User: The target is a DUF4143 domain-containing protein from Corynebacterium, possibly just one domain of it, and the binder is an 81-residue minibinder.

Target: MLGANNQKLKEDLLTTGFLFESAVVHDLRIMVEALGGKIYHYRDSNGHEIDAVLTFPDGRWAAVEIKLGAKAALNAQDSLKKAVAQIKAAQPPAFLAIISGNGPTLTLGENTITFPLSSLGWHGK

Starting design: DDYLITEAEYERDGGYIIIYLTAEDDDDRRYRFRARFDYATGELVEFERVDDDDDDDDERIRRRLLILAQFLAIIIILLNR

How does the binder sit?

Reply: Its helix, from R64 to L79, lies along a largely nonpolar target surface including M31, L35, F56, F95 and F115. Its first strand touches the target helix from A23 to L35. Every structure and binding effect described here is computed, not measured. Each design is compared with the template, meaning the best design so far.

User: Binder L78 touches target F95, while binder L79 touches target F56 and R60, with a backbone hydrogen bond to the latter. If L78→E + L79→D were made, would binding suffer?

Reply: Yes, predicted binding would suffer greatly, and no reliable pose emerges. Burying acidic groups against aromatic rings is probably costly, though neither swap is isolated here.

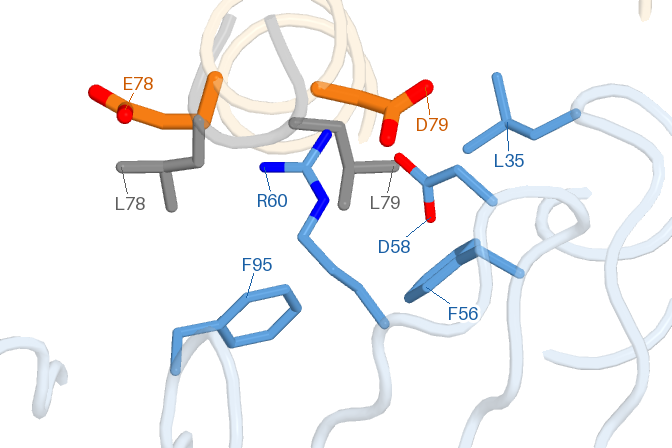
L78→E + L79→D overlaid on the template's pose near target F56, R60 and F95, with old side chains gray, new ones orange and target residues blue. Only one of the repeated predictions is pictured each time, with dashes for its possible hydrogen bonds; the description keeps to bonds found in a majority of the models.

User: Would L78→D alone, at that contact with target F95, be predicted to bind less well than the template?

Reply: Yes, much weaker binding is predicted, again without a dependable pose. A short, charged aspartate seems a poor replacement for leucine against that ring.

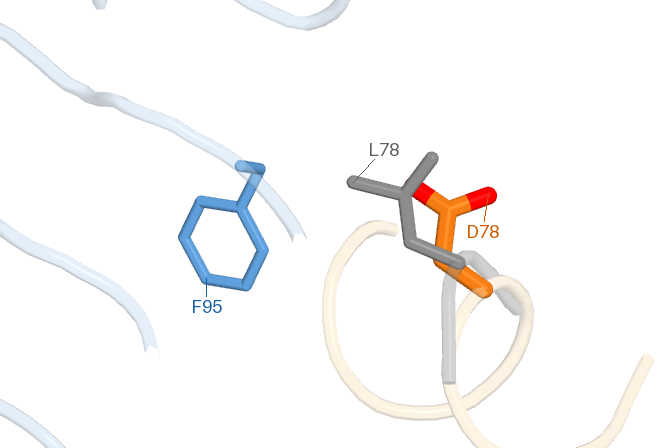
L78→D overlaid on the template's pose beside target F95.

User: Binder I67 touches target F115, L117 and S118, and binder F71 touches target L28, I99 and F115. Does binding rise after I67→L + F71→H?

Reply: No, predicted binding stays about flat, so the template stands. In a shifted pose, the leucine meets target S119 and W122. The histidine meets target M31, F115 and L117 and hydrogen-bonds to the P116 backbone. These gains may offset contacts lost along the binder's first strand.

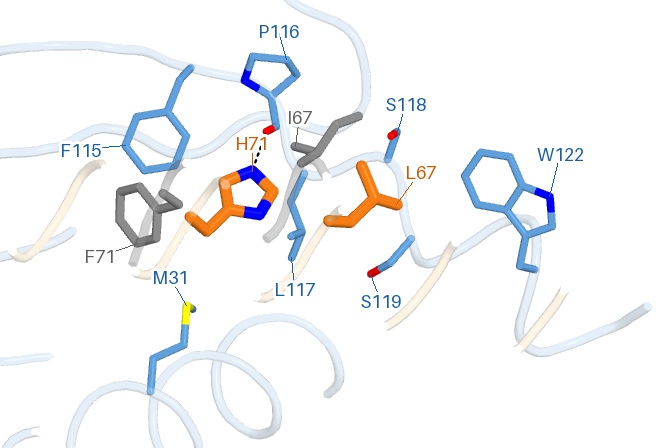
I67→L + F71→H with target M31, F115, P116, L117, S119 and W122.

User: Binder D1, in a loop, has no lasting target contact. Would binding suffer with D1→V?

Reply: No, it is predicted to hold steady, and the swap is not kept. Valine reaches target A23, apparently too minor a contact to matter.

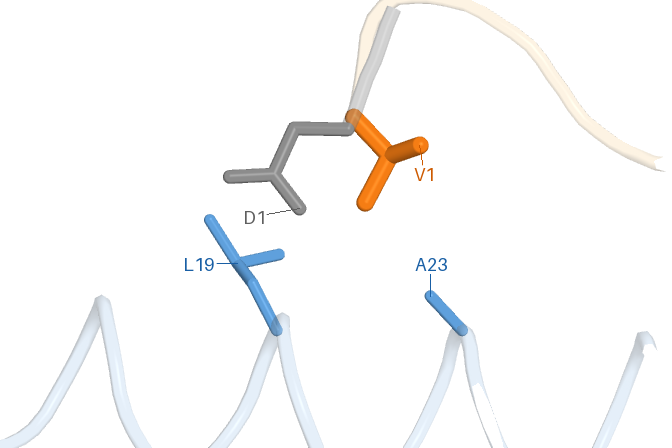
D1→V near target L19 and A23, with the old binder overlaid on the new pose.

User: Binder L4, on the first strand, rests against target A23 and H26. Is weaker binding expected from L4→D?

Reply: No, comparable binding is expected, leaving the template unchanged. Aspartate only grazes target H26, and binder A8 loses target M31, suggesting this edge contributes little.

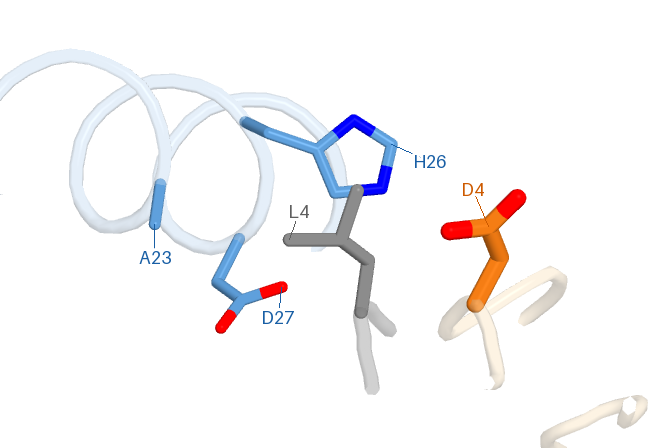
L4→D with target A23, H26 and D27.

User: Binder R64 forms a salt bridge with target D27. Determine whether binding rises after R64→N.

Reply: No, predicted binding falls sharply, and the binder cannot be placed with confidence. Short, neutral asparagine cannot form the charge pair, which likely anchors this end of the helix.

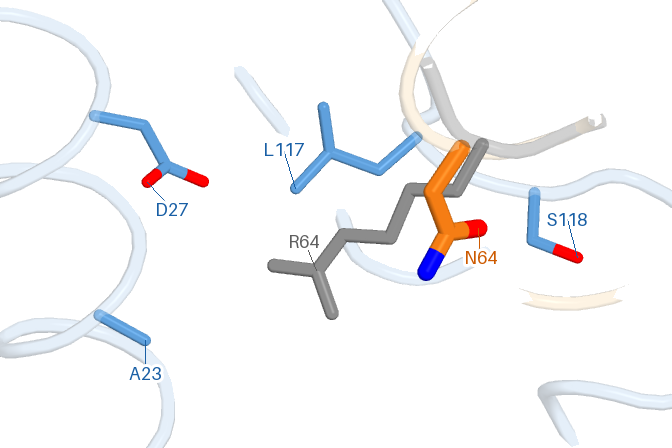
R64→N overlaid on the template's pose near target A23, D27, L117 and S118.

User: Binder L72 lies mid-helix against target M31 and L35. If L72→A were made, would binding suffer?

Reply: No, predicted binding would actually improve, and this becomes the template. Alanine keeps only target M31, and the pose shifts: binder L68 gains target I30, and binder F71 gains target D27 and L117, while some first-strand contacts go. The smaller side chain may let its neighbors settle more snugly.

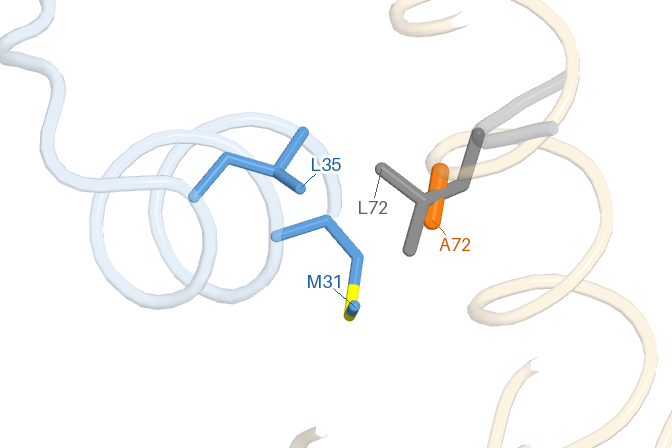
L72→A with target M31 and L35.

User: Binder T6, on the first strand, makes no consistent contact, and binder L79 now touches target F56, R60 and F95. Would weaker binding be expected from T6→S + L79→F?

Reply: No, better binding is expected, and both swaps join the template. Serine has no stable contact either. Phenylalanine keeps leucine's partners and the backbone hydrogen bond, adding target L54, W61, A62 and A94. Fuller packing of this pocket probably explains the gain, though the swaps are not separated.

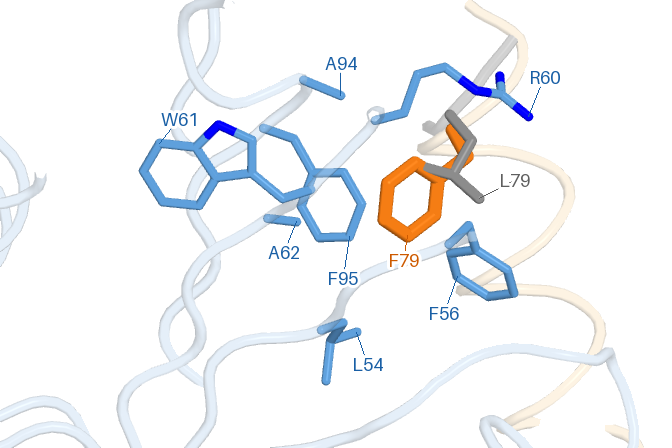
L79→F among target L54, F56, R60, W61, A62, A94 and F95.

User: Binder R64 still pairs with target D27. Does binding rise after R64→F?

Reply: No, it is predicted to fall steeply. The ring rests on target I30, but nonpolar packing apparently cannot replace the salt bridge. As with asparagine, the positive charge is gone.

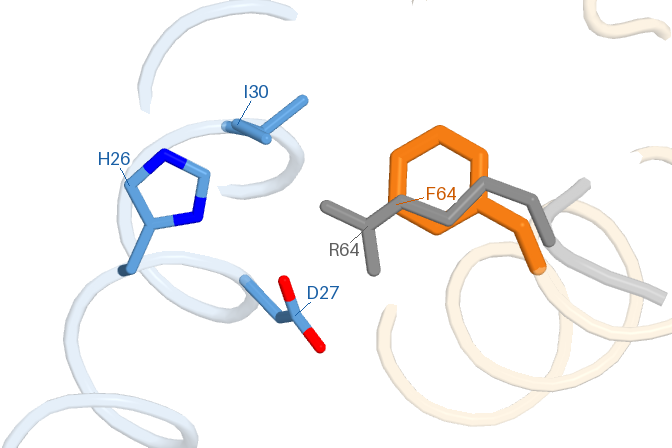
R64→F with target H26, D27 and I30.

User: Binder I75 sits among target L28, M31, V32, L35 and F56. Would binding suffer with I75→V?

Reply: Yes, predicted binding would suffer badly. The pose shifts, and valine touches target L35, F56 and F95 but misses L28, M31 and V32. Isoleucine's extra carbon seems necessary to fill this hollow.

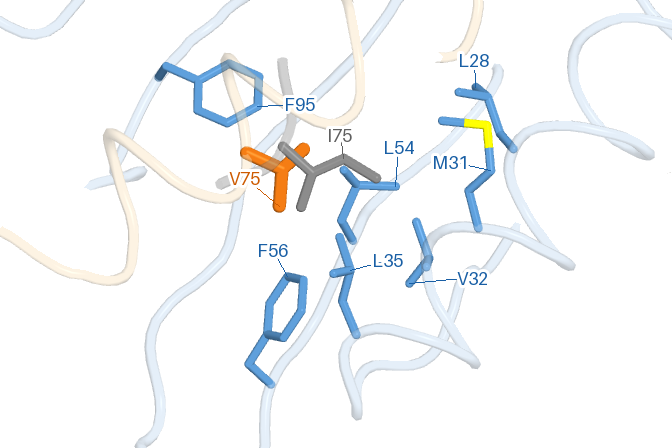
I75→V with target L28, M31, V32, L35, F56 and F95.

User: Binder L44, in a loop, leans on target W122. Is the L44→S design expected to bind less well than the template?

Reply: Yes, weaker binding is expected. Serine makes no lasting contact, and binder Q70 loses its hydrogen bond to the target L120 backbone. Leucine may help organize this flank.

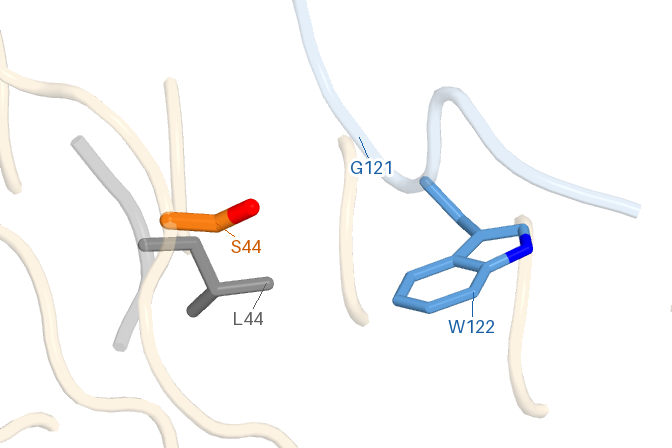
L44→S with target G121 and W122.

User: Binder L44 touches target W122, while binder N80, at the helix end, just brushes target R60. Determine whether binding rises after L44→M + N80→Y.

Reply: No, computed binding falls. Tyrosine lies against target R60, but methionine scarcely reaches target W122, and binder I75 loses target L28. Those losses may outweigh the gain, and either swap could be responsible.

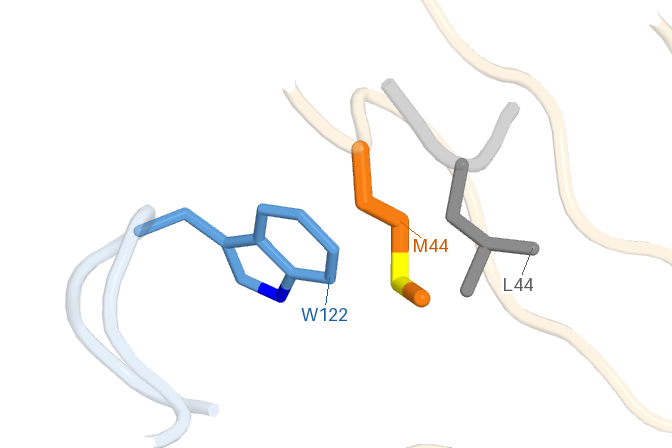
L44→M beside target W122.

User: Binder F71 now contacts target V24, D27, L28, M31, L117 and L120, and binder I76 touches target L35. If F71→S + I76→M were made, would binding suffer?

Reply: Yes, a large loss is predicted, with no trustworthy pose. Serine probably leaves a gap that the ring of phenylalanine or histidine can fill, although the methionine may share the blame.

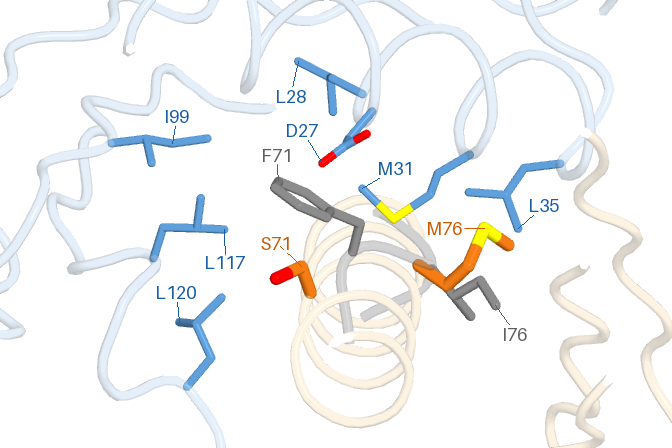
F71→S + I76→M with target D27, L28, M31, L35, L117 and L120.

User: Binder F37, on the third strand, has no persistent target contact. Is weaker binding predicted for F37→Y?

Reply: No, better binding is predicted, and this design becomes the template. Tyrosine makes no steady contact either, and binder L44 even loses target W122. The contacts do not explain the gain.

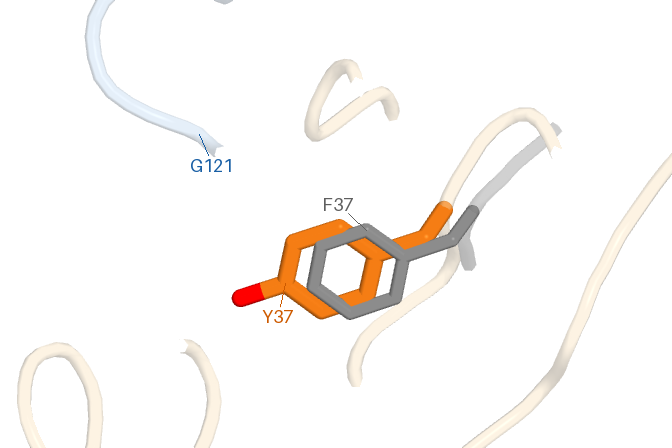
F37→Y with target G121.

User: Binder I75 nestles against target L28, M31, V32, L35 and F56, and binder F79 fills the pocket around target F56, W61 and F95. Does binding rise after I75→F + F79→V?

Reply: No, predicted binding drops greatly, and no convincing pose remains. The new ring may crowd the first site while valine underfills the second, but the effects cannot be told apart.

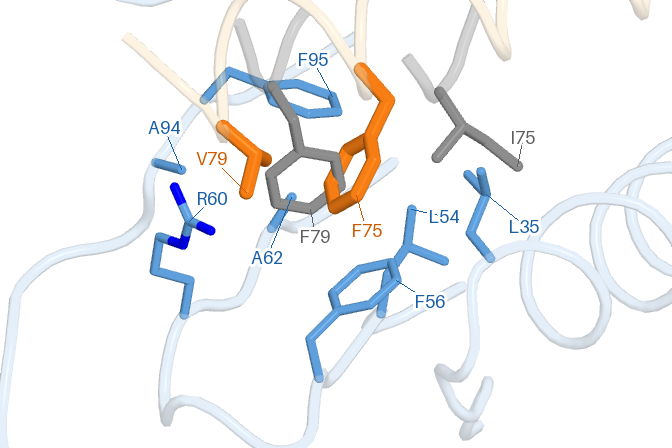
I75→F + F79→V overlaid on the template's pose near target L35, L54, F56, R60 and F95.

User: Binder L68 touches target D27, I30 and M31, while the binder's terminal R81 has no regular partner. Would binding suffer with L68→I + R81→L?

Reply: Yes, modelled binding would suffer heavily. Isoleucine keeps target D27 and M31, and the new leucine reaches target L35 and F56. The pose shifts, with binder F71 and I75 both losing target M31. Either swap might be pulling the helix out of its favored seat.

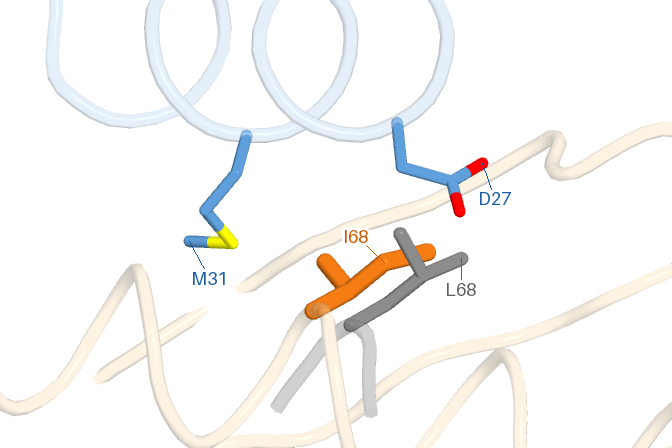
L68→I with target D27 and M31, the old binder overlaid on the new pose.

User: Which design is best overall?

Reply: The one carrying T6→S + F37→Y + L72→A + L79→F. It is predicted to bind far better than the start, with a confidently modelled interface.

Final design: DDYLISEAEYERDGGYIIIYLTAEDDDDRRYRFRARYDYATGELVEFERVDDDDDDDDERIRRRLLILAQFAAIIIILFNR

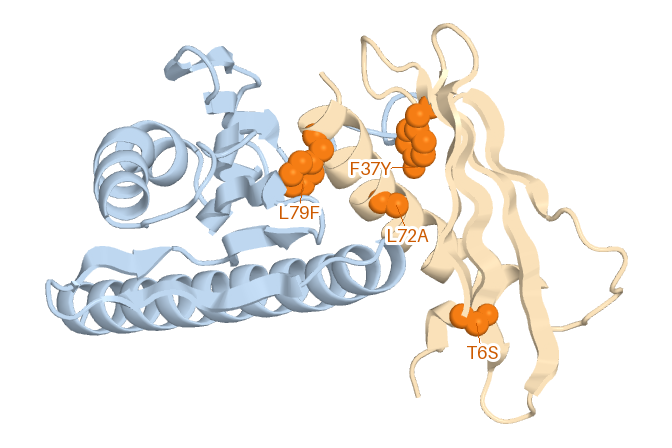
The whole final complex, with the target pale blue, the binder pale orange and side chains that differ from the start as orange spheres.

User: What does this target want from a binder?

Reply: The predictions favor a closely fitted nonpolar helix face with a positive anchor, binder R64, opposite target D27. Along that face they favor leucine at 68 against target I30 and M31, a ring at 71 near target L28 and L117, and isoleucine at 75 between the target helix and F56. Farther along, they favor leucine at 78 on target F95 and probably phenylalanine at 79 in the adjoining pocket.

Bulk does not always help: alanine is preferred to leucine at binder position 72. Away from the helix, tyrosine at 37 and leucine at 44 are favored for less clear reasons, while positions 1 and 4 tolerate the swaps tried. The predictions argue against removing the charge at 64, shortening 75 or placing an acid at 78 and, less certainly because those swaps come in pairs, against small or acidic residues at 79 and serine at 71.